# Nanobody variants against a fish carbonic anhydrase

A loop proline marks this site on a carbonic anhydrase from ray-finned fish, and the starting nanobody meets it with both framework and CDR2 residues.

Target sequence: MDSFNLGTLLLCFFLRWIDGADADSHWTYKDMAQWSKSFPDCGGVWQSPIDVETSALHHDPSLMPVKVVGYHKPGHDPFTLSNNGHTVKMSLPAWQLGGLPWKFTAVQLHFHCGRDWDGSGGLAGGSEHTVDGRRSAAELHVVHYNSDLYPNVSVAQSQRDGLAVLGVLIETGDDNNSAYENIFKYLEFIKYAGQQMPIPSFNVRSLLPTDLGRYFRYNGSLTTPPCYQSVLWTVFAEKVTVSRTQVRT

Starting nanobody: EVQLLESGGGEVQPGGSLRLSCAASGFTVSSYEMSWYRQAPGKQREWVSTIKKSGRTFYAESVKGRFTISRDNAKNTLYLQMSSLRAEDTAVYYCAKPKYEDLDNLGPDGEGAYWGQGTLVTVKP

The two are predicted to dock like this:
Amino acid sequence: MDSFNLGTLLLCFFLRWIDGADADSHWTYKDMAQWSKSFPDCGGVWQSPIDVETSALHHDPSLMPVKVVGYHKPGHDPFTLSNNGHTVKMSLPAWQLGGLPWKFTAVQLHFHCGRDWDGSGGLAGGSEHTVDGRRSAAELHVVHYNSDLYPNVSVAQSQRDGLAVLGVLIETGDDNNSAYENIFKYLEFIKYAGQQMPIPSFNVRSLLPTDLGRYFRYNGSLTTPPCYQSVLWTVFAEKVTVSRTQVRT
Amino acid sequence: EVQLLESGGGEVQPGGSLRLSCAASGFTVSSYEMSWYRQAPGKQREWVSTIKKSGRTFYAESVKGRFTISRDNAKNTLYLQMSSLRAEDTAVYYCAKPKYEDLDNLGPDGEGAYWGQGTLVTVKP
């Protein structure tokens, strides 16, 4: 069977659809070459995403394992899932990200996904970060802001040392990943920019790889306009697998 | 209706002091995360300082130790006390209120905010 699982397939169609249906933004992925004309930081030297060339990596023994605080215990309150015209995102409680010089506070997570299942030409599909030139099926970003230095993410995102983002590379495989189903099953209800809905809370740590101690770290940018060069990236070396399934209507 | 009226700008010599005021109406200042922004000629608007509902304050690195944000709840007014002013502080200063109370209401240039008209501060070289 050469199909993707339902959750992965729906996410990829949804993310492609919302990019082309941008209602409130003056940019799309279709015009990537023009971004620096309106958003100067998109032409900066500390750009994300990057290709991680494993043969060129520097091992840094001073780096600590990433520590997530609060992710396991979401509480009773539902999460808010929303469509912002460029991606689907889920707002997060003010959980803490440790193992860094400053206190970072969780804000939201969102997804990027590829085109490898439908074969469309043009923009490169799949994950944003690549490893040794290889693109994964999708990528999860968990966004945190420097709450020691800045009052909120809106201020922090344009500031030096403002953001810390966790990157998770997502592959397809045979095993079901019920953690991701907690989000994917609701995507059909937020098809249009500006829509949002509550979803039942769940253990968000389950979206991350088992090994939080092995990762690639670099200073880069937001991967979309305004491309602020404010991001301390942590891309986990371990990939997460979601099942490949074929659902017929 | 939300209104924000800045005042207190003017010309000052380097090393001088000014106090900016932002008189608010249509809402209670202490119920919101309130900010000051500034825009120098030919530059983008930049964040200067924020006071949270709790009273915790934050400052841009360029003004830390020289500027103090405060509020007077009885007068429903936000203040920015500026001291040790430098030529690079020359800008139009804006008071900002977020449209919503949550942590991501205000963009880096204040897109999700109500703004005042601004008050000009000129520090003579």

All structures and binding outcomes here are computed rather than measured. Numbering runs sequentially along each chain and follows no antibody scheme.

The proline is target P151. Binder W47, T50 and F58 rest against it, and K52 hydrogen-bonds to its backbone. Binder E33 hydrogen-bonds to target N152, while CDR3 reaches target S154 and Y228.

## D104S and A113Y

Neither D104 nor A113, both in the binder's CDR3, has a steady target contact. Are D104S and A113Y bad news for binding?

No, good news: predicted binding rises, and this variant becomes the current lead. S104 only grazes target V107 and V153, and Y113 grazes target N152. Such faint contacts neither explain the gain nor show which mutation supplies it.

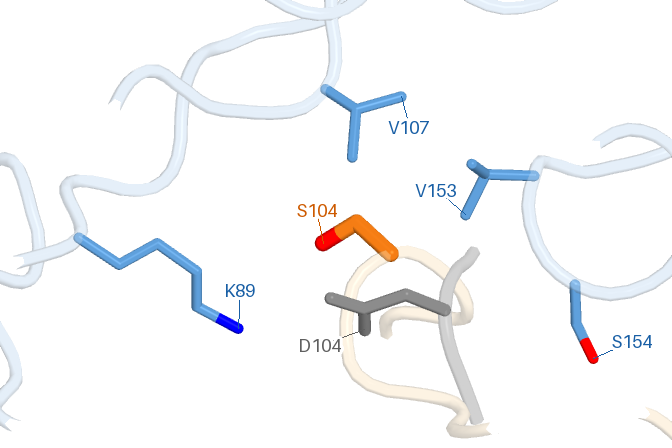
D104S near target K89, V107, V153 and S154, with the old side chain gray, the new one orange and target residues blue. Throughout, dashed lines are the polar contacts of just the one model drawn; a bond that most other predictions lack is treated as absent in the text.

## G110D

Binder G110, in CDR3, makes no lasting contact. Does the G110D variant retain less affinity than the current lead?

No, it is predicted to hold more, and the mutation is kept. D110 hydrogen-bonds to target loop residue H26. Binder S104 now also hydrogen-bonds to target strand residues K89 and S91 and lies against target V107. Replacing a flexible glycine may help settle the whole loop.

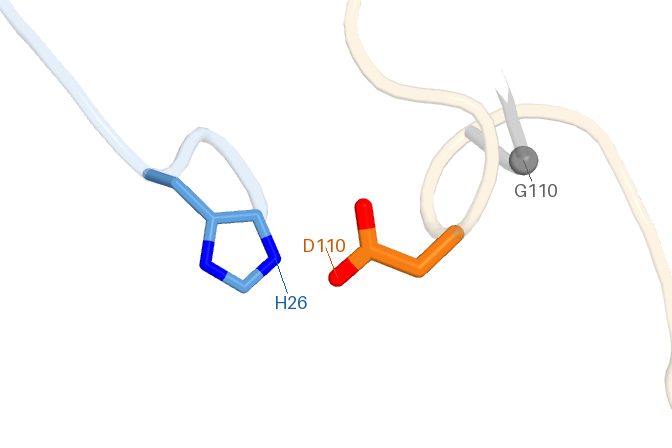
G110D beside target H26, with the old binder laid onto the new pose.

## L106Y and G107A

In CDR3, L106 nestles against target V143, Q157 and L222, and the G107 backbone hydrogen-bonds to Q157. True or false: L106Y with G107A strengthens binding?

False; modelled binding weakens, and the current lead stays. Y106 merely brushes target V153 and Q157, and A107 brushes S154 and Q157. Binder R56 gains a hydrogen bond to the target S147 backbone, but S104 loses its bonds to K89 and S91, and binder P108 leaves target F39. One or both larger side chains may fit poorly here.

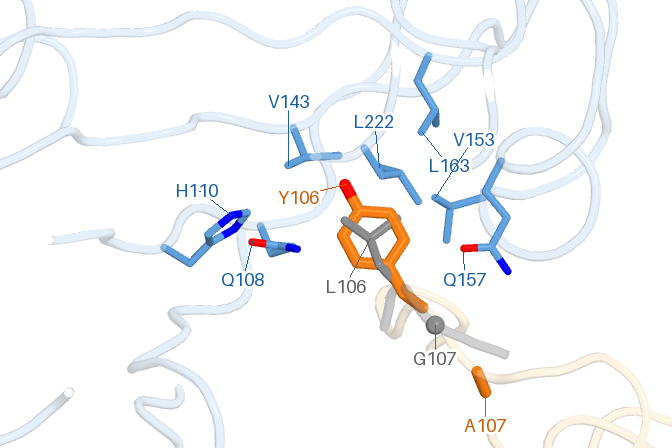
L106Y and G107A among target residues including V143, V153, Q157 and L222.

## F58W and G112L

F58, in CDR2, lies against target L149, Y150 and P151, while G112, in CDR3, has no stable partner. Do F58W and G112L spell trouble for binding?

No, computed binding improves, and both join the current lead. W58 keeps those contacts and extends to target D148, while L112 lightly touches target S154 and Q157. The broader ring may cover more surface, or leucine may steady CDR3; the pair leaves this open.

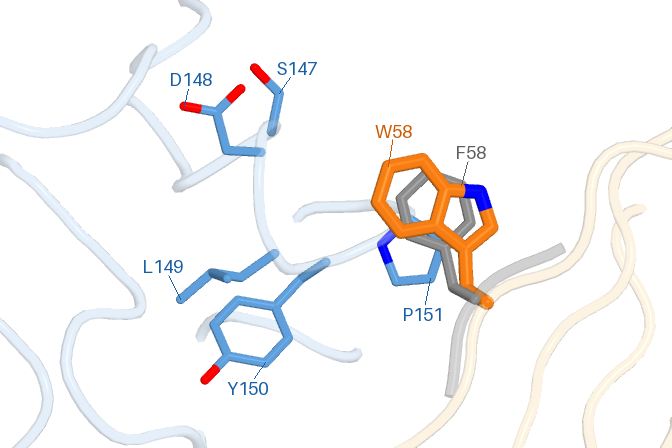
F58W against the target loop from S147 to P151.

## L103G and N105T

In CDR3, L103 skims target V153 and S154, and N105 hydrogen-bonds to target K89. Does the variant with L103G and N105T retain less affinity than the current lead?

No, predicted affinity is about the same, and the lead is unchanged. T105 keeps the K89 bond and adds a backbone bond to S154, and binder E111 gains a hydrogen bond to target S25. Threonine's hydroxyl apparently stands in for the amide, and the leucine seems dispensable.

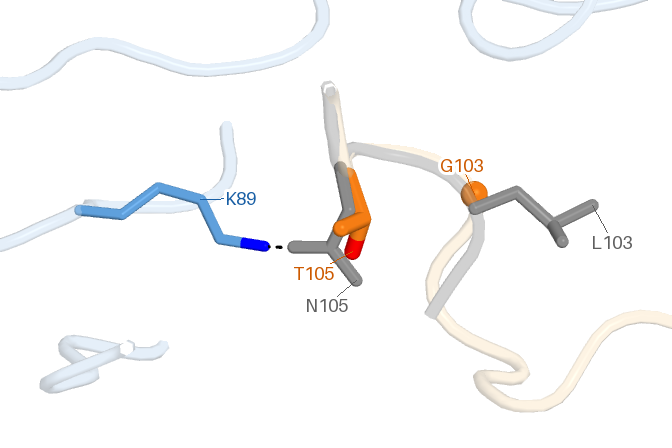
N105T and L103G, shown with target K89.

## D102G and G107R

D102, in CDR3, forms a salt bridge with target K89, and binder G107 bonds through its backbone to target Q157. True or false: D102G with G107R tightens binding?

False; binding is predicted to weaken, so both are dropped. R107 keeps the backbone bond and reaches the backbone of target D24, but G102 has no steady contact. Binder S104 also loses target S91 and V107. The missing salt bridge, the bulky arginine or both could be responsible.

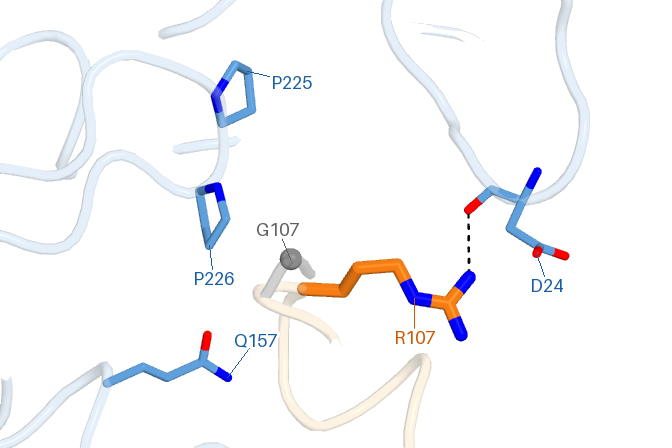
G107R with target D24, Q157, P225 and P226.

## L103W and P108L

Binder L103 only skims the target, whereas P108, also in CDR3, sits against target F39 and P226. Are L103W and P108L bad news for binding?

Yes, predicted binding suffers, and the current lead stands. W103 meets target N152 and S154, and L108 contacts target H26 as well as F39 and P226. However, binder E111 loses its hydrogen bonds to H26. The added packing may not repay that loss, or the loss of proline's rigidity.

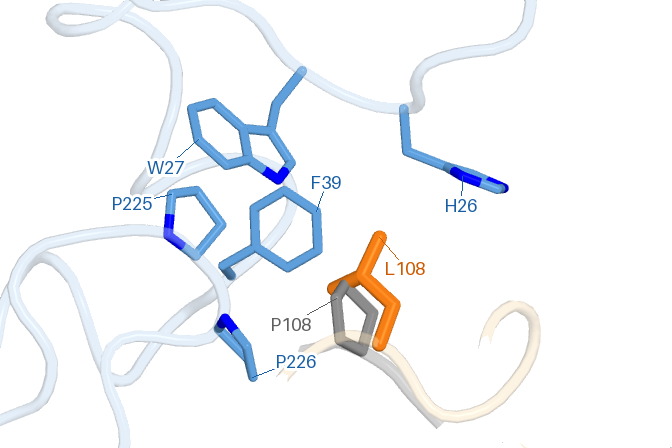
P108L near target H26, W27, F39, P225 and P226.

## L103H

Binder L103 lies at the fringe of target helix residues V153 and S154. Does the L103H variant hold less affinity than the current lead?

No, its computed affinity is much the same, and it is not adopted. H103 grazes target V107, N152 and V153. Binder L112 gains packing against target S154, while W58 loses target L149. Position 103 probably contributes little with either side chain.

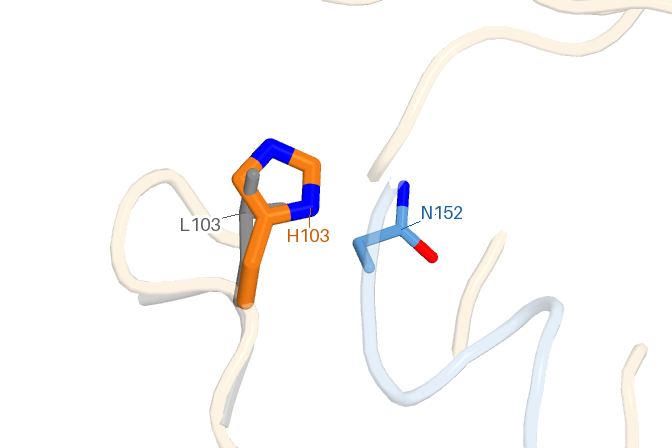
L103H beside target N152.

## N105D and E111D

In CDR3, N105 hydrogen-bonds to target K89, and E111 rests against target H26, bonding to its side chain and backbone. True or false: N105D with E111D strengthens binding?

False; modelled binding is essentially unchanged, and the current lead remains. D105 forms a salt bridge with K89, while the shorter D111 keeps only the side-chain bond to H26. A gain may offset a loss, or both conservative mutations may simply be tolerated.

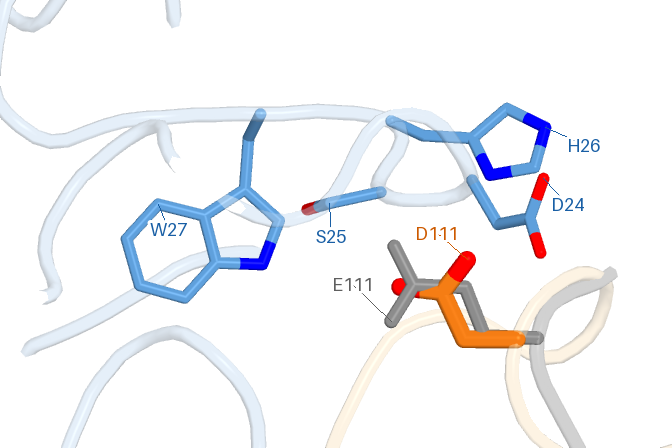
E111D beside target D24, S25, H26 and W27.

## S104D and G107T

Binder S104 hydrogen-bonds to target K89 and S91 and lies against target V107 and Q108. Binder G107 has its backbone bond to target Q157. Do S104D and G107T hurt binding?

Yes, predicted binding falls, and neither is kept. D104 forms a salt bridge with K89 and still bonds to S91, and T107 keeps the backbone bond. Yet binder D102 loses its own bridge to K89, and E111 its bonds to target H26. The two aspartates may compete for one lysine, or branched threonine may distort the loop.

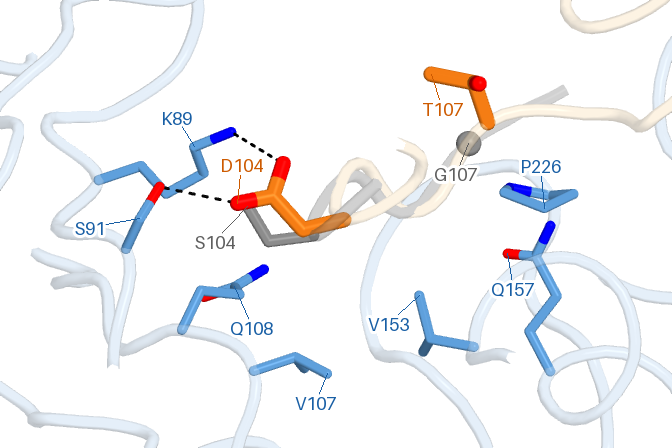
S104D and G107T among target residues including K89, S91, Q108 and Q157.

## W58F and L103D

Binder W58 covers target D148 through P151, and binder L103 brushes target V153 and S154. Does the variant with W58F and L103D retain less affinity than the current lead?

No, expected affinity stays level, and the lead is retained. F58 gives up D148, while D103 settles against target N152. Either aromatic ring seems adequate. This hints that G112L mattered in the earlier gain, although D103 could be compensating here.

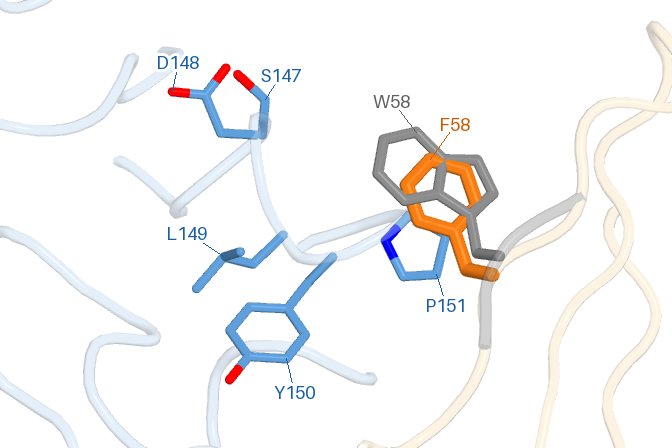
W58F alongside target S147 through P151.

## K52I

K52, in CDR2, leans on target P151 and hydrogen-bonds to its backbone. True or false: K52I improves binding?

False; predicted binding hardly moves, and the current lead keeps its lysine. Isoleucine's side chain cannot make the hydrogen bond and only just reaches P151. That bond is probably worth little, perhaps because water competes for it.

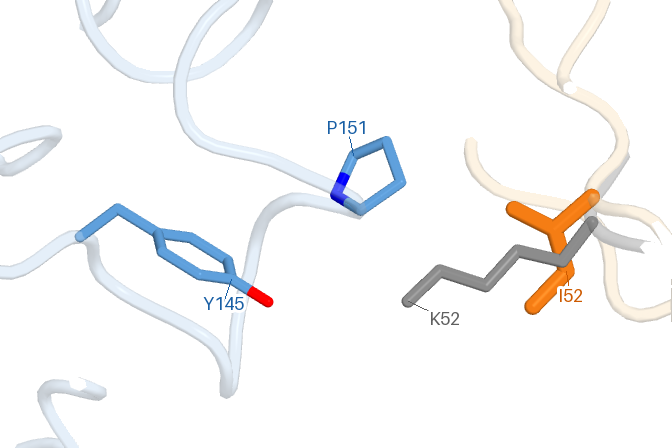
K52I near target Y145 and P151.

## E111L

Binder E111 holds target H26 by both side chain and backbone. Is E111L bad news for binding?

Yes, computed binding suffers badly, and the mutation is discarded. The pose shifts, leaving L111 against target S154. Binder D110 now forms a salt bridge with target K89, but D102 loses its bridge and S104 its bonds to K89 and S91. Leucine has no carboxylate to offer H26, and that link likely keeps CDR3 in register.

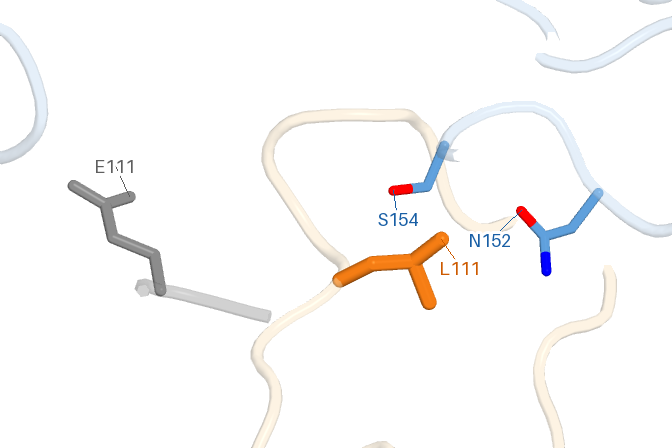
E111L with target N152 and S154, the old binder laid onto the new pose.

## E33S and E111Y

E33, in CDR1, hydrogen-bonds to target N152, and binder E111 to target H26. Does the variant with E33S and E111Y keep less affinity than the current lead?

Yes, it is predicted to keep far less, so the lead stands. S33 has no steady contact, Y111 lies against target S154, and binder D102 and S104 lose their bonds to target K89. The resemblance to E111L points to position 111, though E33S may add to the damage.

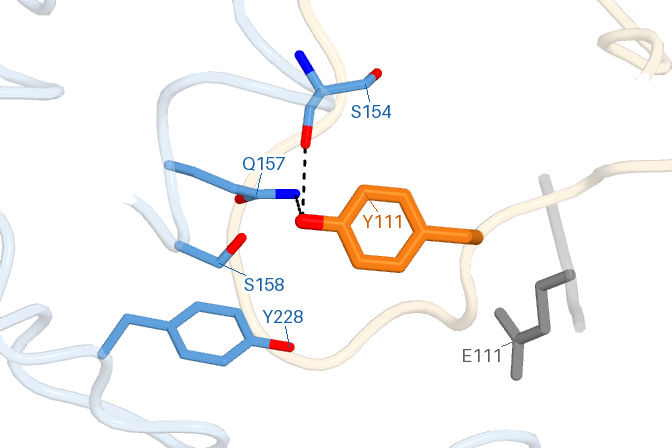
E111Y with target S154, Q157, S158 and Y228, the old binder laid onto the new pose.

## D110N

In the current lead, binder D110 makes only glancing contact with target H26. True or false: D110N strengthens binding?

False; modelled binding is about the same, and aspartate stays. N110 hydrogen-bonds to H26. Since a neutral amide serves equally well, the earlier benefit of G110D probably does not depend on charge.

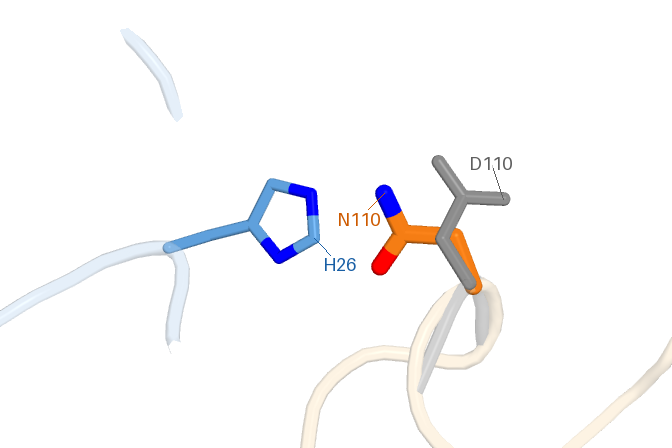
D110N next to target H26.

## The design with F58W, D104S, G110D, G112L and A113Y

The best design overall carries these five mutations. It is predicted to bind far better than the start, with a confidently modelled interface.

Final sequence: EVQLLESGGGEVQPGGSLRLSCAASGFTVSSYEMSWYRQAPGKQREWVSTIKKSGRTWYAESVKGRFTISRDNAKNTLYLQMSSLRAEDTAVYYCAKPKYEDLSNLGPDDELYYWGQGTLVTVKP

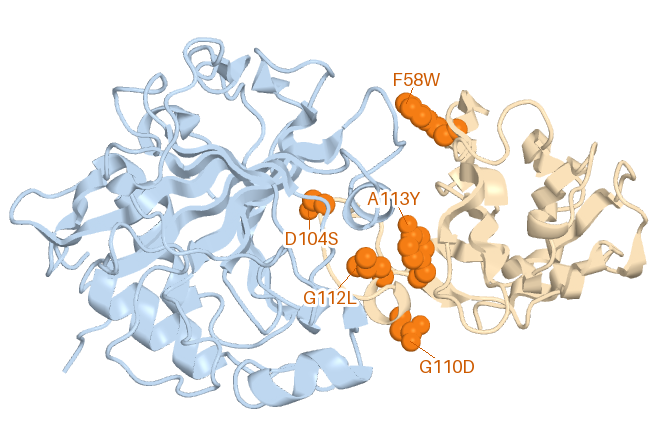
The final complex, with the target pale blue, the binder pale orange and side chains that differ from the start as orange spheres.

## What does this target want from a binder?

The predictions favor a CDR3 secured by polar contacts in two places. Target H26 is best served by an acidic side chain at binder 111. Target K89 and S91 suit aspartate at binder 102, serine at 104 and a small hydrogen-bonding residue at 105. Between these anchors, the models favor L106 and P108 for nonpolar packing, glycine at 107, and aspartate or asparagine at 110.

On the target's P151 loop, the favored designs place binder W47 and an aromatic residue at 58. Binder positions 52 and 103 appear more forgiving.

Above all, the predictions argue against leucine or tyrosine at 111. Enlarging G107 or replacing D102, L106 or P108 also looks risky, although each is tested only alongside another mutation. In these models, a new contact rarely pays when it costs existing hydrogen bonds to target H26, K89 or S91.